# Fitting a minibinder to calmodulin

A protein surface that mixes oily side chains with carboxylates poses a chemical dilemma: a binder must cover the former without leaving the latter short of polar partners. Here that surface belongs to calmodulin from Hexamita inflata, and the binder has 76 residues. All structures and binding effects below are computed; none is measured.

Target: MGCSPSKVKPVISTAEIDLTQKDIDEMFKQLDVNGDTSISAAEVHSLVTSFGVTVNLKTIQILIYCADKSGDGTIQKKEMKHLVELILNIEKMQEEFSKAVDSDNENDVKIEEFEHMKNKLGWDIEVPKKNLNRIEFQELIMKYIQD

Starting binder: SEERRIILDFVEAMKDYLRGRQSEEGLRRLERAAVEVYRELGEASVEELARLLGVPVYPIRIRLRRGAKILREMEQ

Folding the sequences together gives this model.
């Protein structure tokens, strides 16, 4: 199981918002509390939630797997930019989810709305067979980011 | 003051966003607030905004830079 950008293109990159390597390094330094140049799963969770992204444990494990080229279950400084780009894109996808839902009391994206979003964003993914809530939507997108 | 209003508008919009109120209206409110902060203050207020929200500076900086991108696109 691995990350493949060919199926779900990044919608936003660090360059598009002028997020420099210095900014990324400062983020890493703030998260690397023990100074040993690695970030734990708990610190990845804290990072994701500080962006306002609601995630479950499965999503955190996928993010680490995608960014962790060393395979040791932590994020090293050189992997931080990729992790941040993954998080920005998940956040953007959740914003697209919010734009797609019809009302304050309906938290599901309909199949037709997903298909429209898929076509707009150029995703090469299978259209779901049911409406999706926010967590189900996130899990689906993360599946294709893995592949 | 106008600066204070701009800061507080962003703080309230970001609080709502972080609490899970991420409707289209809430997102647009946050976007407009970020654009206004960036237009009037650049990134000078990032530390104050982070302190008022009780969060690290980097999610604030990223929101302001998204606002900067929006502002540039509107002016082209």
């Amino acid at each position: 199981m691995g990350c493949s950008p060919s199926k779900v293109k990044p919608v936003i990159s660090t360059a598009e918002i002028d997020l420099t390597q210095k900014d990324i390094d400062e983020m890493f330094k703030q998260l690397d509390v023990n100074g040993d140049t690695s970030i734990s799963a708990a610190e990845v969770h804290s990072l994701v939630t500080s962006f306002g992204v609601t995630v479950n444990l499965k999503t955190i494990q996928i993010l680490i797997y995608c960014a962790d080229k060393s395979g040791d279950g932590t994020i090293q400084k050189k992997e931080m930019k990729h992790l941040v780009e993954l998080i920005l894109n998940i956040e953007k996808m959740q914003e697209e989810f919010s734009k797609a839902v019809d009302s304050d009391n309906e938290n599901d994206v309909k199949i037709e709305e997903f298909e429209h979003m898929k076509n707009k964003l150029g995703w090469d993914i299978e259209v779901p067979k049911k409406n999706l809530n926010r967590i189900e939507f996130q899990e689906l997108i993360m599946k294709y980011i893995q592949d | 003051s106008e600066e204070r209003r701009i800061i507080l508008d962003f703080v309230e919009a970001m609080k709502d966003y972080l609490r899970g109120r991420q409707s289209e209206e809430g997102l647009r409110r946050l976007e407009r607030a970020a654009v206004e902060v960036y237009r009037e203050l650049g990134e000078a207020s990032v530390e104050e905004l982070a302190r008022l929200l009780g969060v690290p500076v980097y999610p604030i900086r990223i929101r302001l830079r998204r606002g900067a991108k929006i502002l540039r696109e509107m002016e082209q």

Each step edits the incumbent, the best design so far. Residues are the binder's unless assigned to the target.

## Helix 4 and the neighboring helices

Problem 1. R61 grazes target D23 and E26. R65 lies against target I17, hydrogen-bonds to the D18 backbone and pairs with D23. What does R61N/R65Y do?

Solution. It underperforms badly in silico, yielding no reliable complex. Removing two positive charges beside acidic residues is a plausible cause.

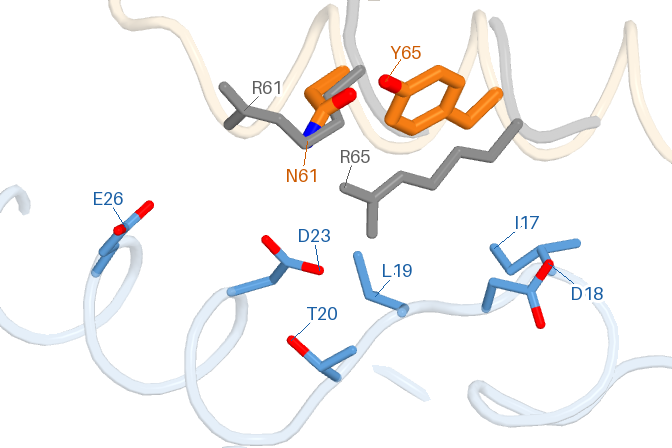
R61N/R65Y overlaid near target I17, D18 and D23, with old side chains gray, new ones orange and target residues blue. Dashes in these pictures mark polar contacts in a single prediction; only those that persist from model to model count as bonds in the text.

Problem 2. L18 brushes target residues 49–52, E24 contacts target K99, and L27 meets target E95. How does L18A/E24R/L27V fare?

Solution. It is predicted to bind far worse, with no dependable placement. The old contacts do not identify a culprit.

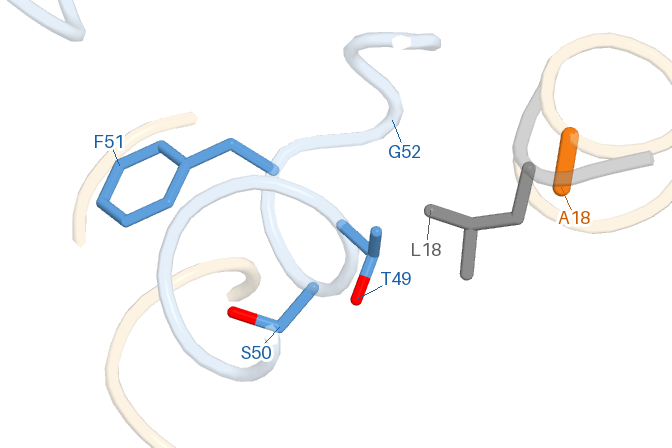
L18A overlaid beside target T49, S50, F51 and G52.

Problem 3. E24 rests on target K99, while R66 forms salt bridges with target E91 and E95. What follows from E24R/R66Y?

Solution. The pair outperforms the start in silico and becomes the incumbent. R24 pairs with target D102, and Y66 covers target I17, L88 and E91. A new ion pair, added nonpolar contact or both may outweigh the lost bridges.

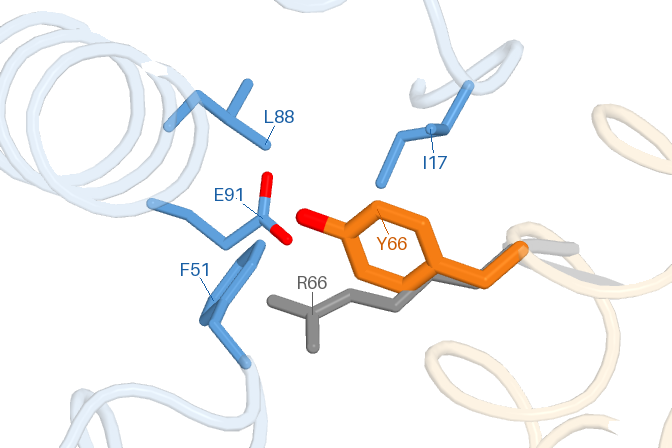
R66Y overlaid with target I17, F51, L88 and E91.

Problem 4. P59 sits against target S50, and R63 now hydrogen-bonds to the target's F51 backbone. What is the effect of P59N/R63Q?

Solution. Predicted binding is much worse, and no convincing complex emerges. Losing proline's rigidity or arginine's charge could be responsible.

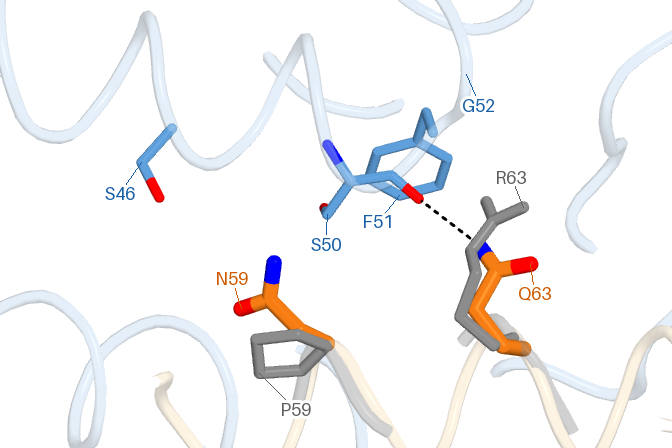
P59N/R63Q near target S50, F51 and G52.

## Contacts around the target's G52 and D23

Problem 5. Y17, on helix 1, lies over target G52 and hydrogen-bonds to its backbone. How does Y17T compare?

Solution. It underperforms in silico. T17 only skims target F51 and G52, although Y66 gains target I12. Threonine is probably too short to replace the ring.

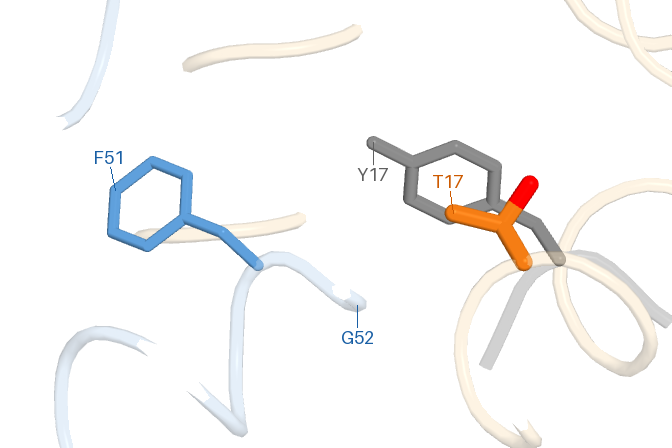
Y17T overlaid beside target F51 and G52.

Problem 6. R65 engages target I17, the D18 backbone and D23. What happens with R65M?

Solution. The variant is predicted to bind far worse and has no trustworthy pose. Methionine offers a long nonpolar chain but no charge or hydrogen-bond donor, so arginine's polar tip likely matters. That could also explain step 1.

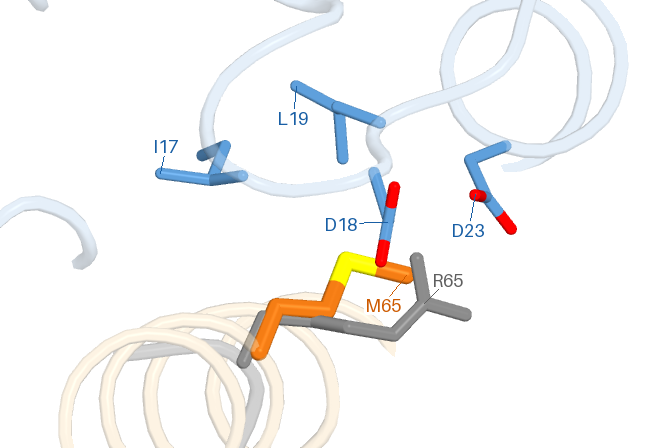
R65M beside target I17, D18, L19 and D23.

## Position 63 and its surroundings

Problem 7. R63 bonds to the target's F51 backbone, and Y66 covers target I17, L88 and E91. What comes of R63E/Y66V?

Solution. In silico it underperforms severely, without a credible complex. Glutamate may be repelled by this acidic region, and valine offers less surface; the effects cannot be separated.

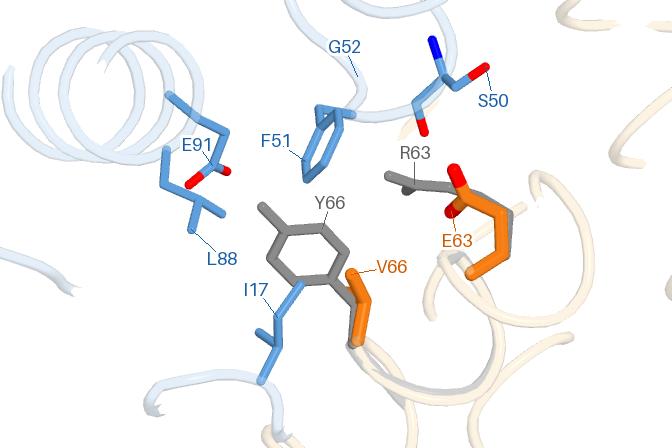
R63E/Y66V overlaid near target I17, F51, L88 and E91.

Problem 8. R24 pairs with target D102, A50 on helix 3 has no lasting target contact, and R63 bonds to the target's F51 backbone. How does R24E/A50S/R63Y do?

Solution. Much worse binding is predicted, with no settled pose. Two positive charges disappear, and either loss might matter.

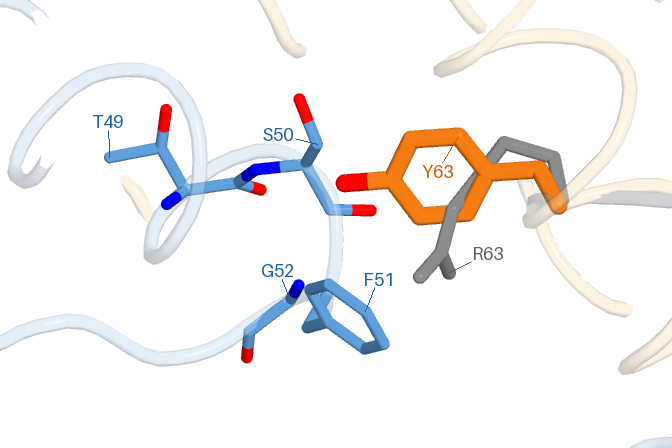
R63Y overlaid near target T49, S50, F51 and G52.

Problem 9. With R63 still bonded to the target's F51 backbone, what does R63Y do alone?

Solution. It too underperforms heavily in silico, leaving placement uncertain. This edit could therefore account for step 8. A rigid, neutral ring seems a poor substitute for a flexible cation here.

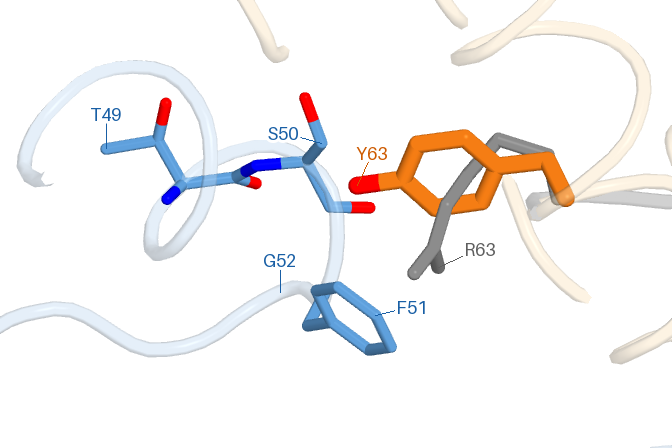
R63Y alone, overlaid beside target S50, F51 and G52.

## The loop and helix 2, with helix 4 alongside

Problem 10. Loop residue Q22 grazes target T49 and T54, L27 now lacks a steady partner, and R63 bonds to the target's F51 backbone. What about Q22K/L27V/R63K?

Solution. It is predicted to bind better and becomes the incumbent. K22 bonds to the target's G52 backbone and, through its own backbone, to target S98 and R134. V27 meets target E95, and K63 bridges target E91 and E95. Retaining charge may distinguish K63 from the earlier replacements, though no edit is isolated. With R24 and V27 both accepted, L18A becomes the main suspect in step 2.

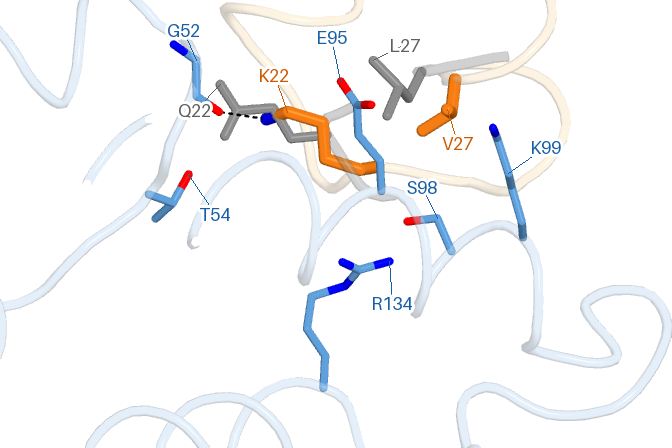
Q22K/L27V overlaid with target G52, E95, S98 and R134.

Problem 11. Y17 now hydrogen-bonds to target E91 and E95, K22 links target G52, S98 and R134, and V27 touches target E95. How does Y17H/K22Y/V27K perform?

Solution. It underperforms by a wide margin in silico. H17 shifts to target F51 and G52, Y22 contacts target Q94 and S98, and K27 pairs with target E91. Meanwhile R24 and E31 lose target K99. The new contacts apparently fail to compensate for those displaced.

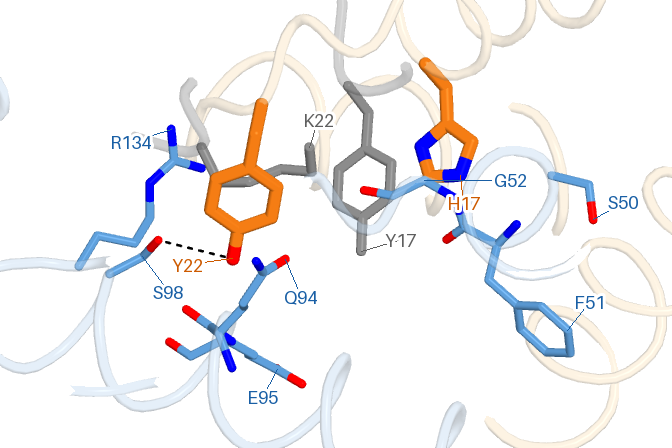
Y17H/K22Y near target F51, G52, Q94 and S98.

Problem 12. E31 pairs with target K99 but sits near the like-charged target E95. R61 skims target D23, and I62 nestles against target L19 and F51. What does E31I/R61Q/I62M bring?

Solution. Binding is predicted to be far worse, with no reliable arrangement. Losing the salt bridge or isoleucine's branched shape may outweigh any relief from repulsion.

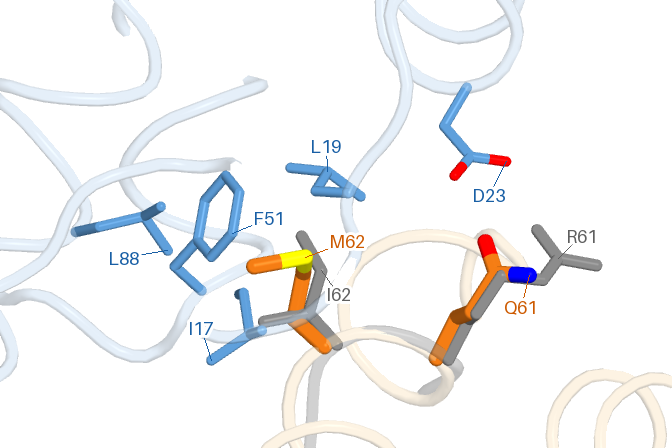
R61Q/I62M overlaid near target L19, D23 and F51.

Problem 13. Y17 bonds to target E91 and E95, K22 to target G52, S98 and R134, and E31 to target K99. What results from Y17G/K22P/E31P?

Solution. The design greatly underperforms in silico and finds no convincing pose. Glycine removes a side chain, proline cannot donate a backbone hydrogen bond, and P31 may distort helix 2.

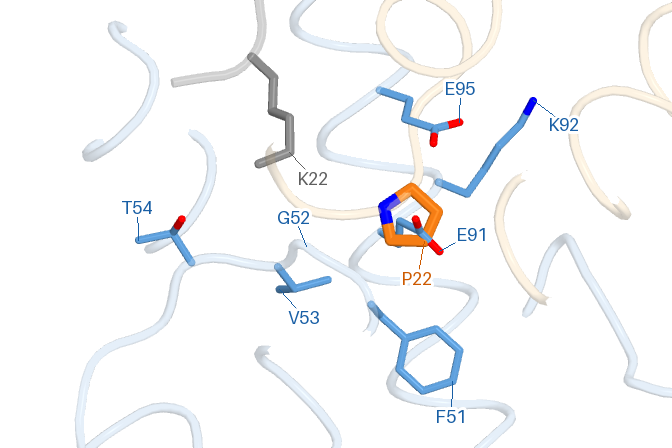
K22P overlaid near target G52, T54 and E95.

## The nonpolar patch and the site's edge

Problem 14. R24 now lies on target K99 and bonds to the K99 and V101 backbones. Y58 contacts target M27, Q30, L47 and F51, while Y66 covers target I12, I17 and L88. How does R24P/Y58F/Y66M compare?

Solution. It is predicted to bind worse. P24 touches target S98 and D102; F58 shifts toward target L19, D23 and V84, keeping M27 and F51; M66 retains only target I12. Reduced coverage at 66 is one possible cause.

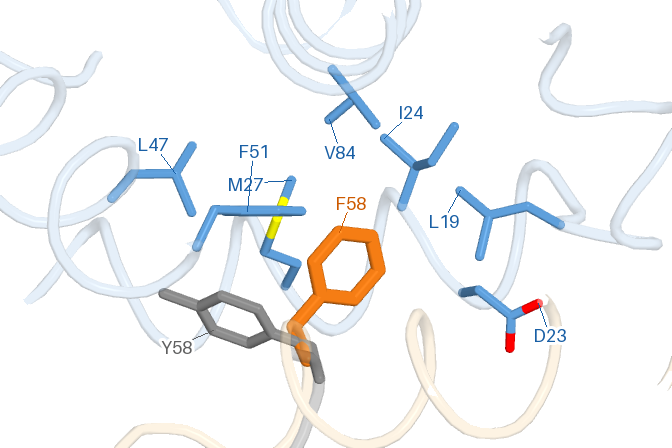
Y58F among target L19, M27, L47, F51 and V84.

Problem 15. R24 contacts target K99 and the V101 backbone. What does R24W do?

Solution. It outperforms the incumbent in silico and replaces it. W24 spreads over target S98, K99 and D102, although E31 and K63 each lose a salt bridge and K22 loses target R134. Broad ring contact appears more useful here than charge.

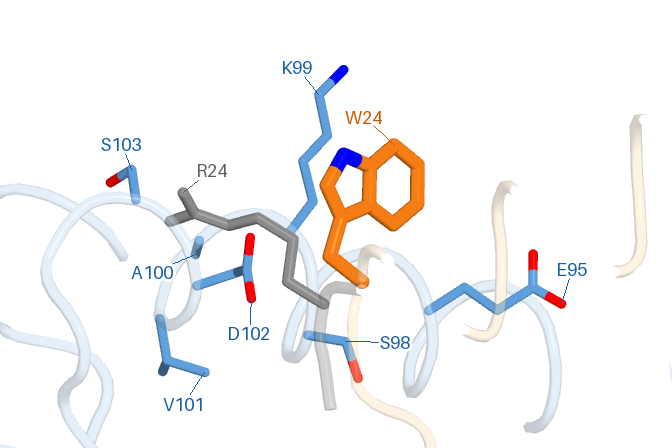
R24W beside target S98, K99 and D102.

Problem 16. K22 engages target G52 and S98, while R61 grazes target D23 and E26. How does K22R/R61T fare?

Solution. It roughly ties in silico, so the incumbent stays. R22 bonds to target T54, S98 and R134 but brings its charge near R134. T61 makes no steady contact, and W24 loses target D102. Gains and losses may cancel, and R61 seems dispensable.

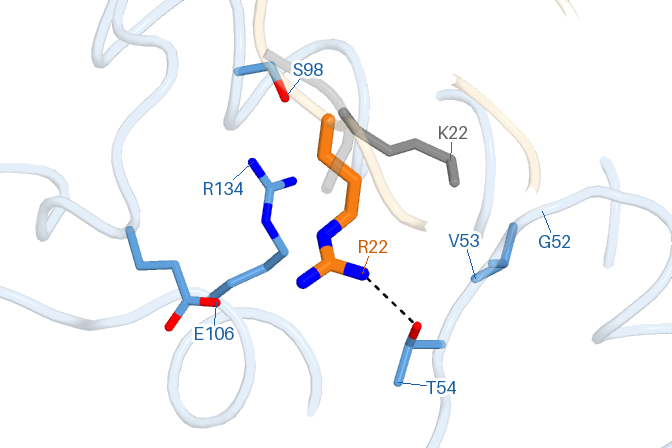
K22R near target G52, T54, S98 and R134.

## What the target wants

The best design comes from step 15 and carries Q22K/E24W/L27V/R63K/R66Y. It is predicted to bind far better than the start, with a confidently modelled interface.

Final binder: SEERRIILDFVEAMKDYLRGRKSWEGVRRLERAAVEVYRELGEASVEELARLLGVPVYPIRIKLRYGAKILREMEQ

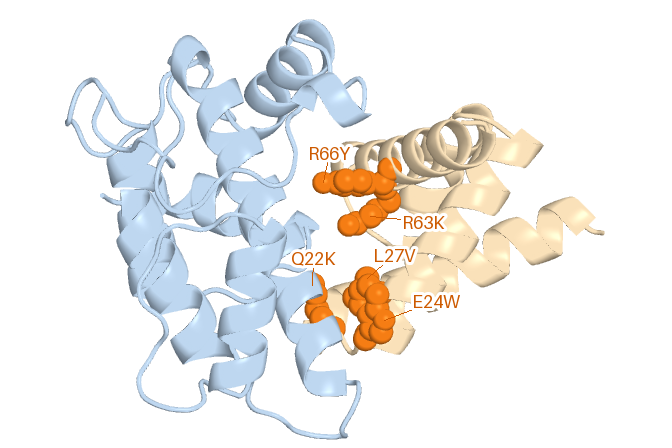
The final complex, with the target pale blue, the binder pale orange and changed side chains as orange spheres.

The predictions favor a helix 4 that combines nonpolar packing with positive charge. Y58 and I62 cover target L19, M27, L47 and F51, P59 meets target S50, and Y66 covers target I12 and I17. Among the cations, R65 pairs with target D23, K63 with target E91, and the untested R72 with target D18.

Beyond that helix, they favor tyrosine at 17 reaching target E91 and E95, lysine or arginine at 22 near target S98, a broad aromatic ring at 24, and valine at 27 against target E95. Single edits give the firmest support to Y17, W24, R65 and avoiding tyrosine at 63; other preferences rest on combined edits or modelled contacts.

The predictions disfavor removing the charge at 63 or 65, shortening 17 and, less certainly, shrinking 18 or 66 or putting proline in the loop or helix 2.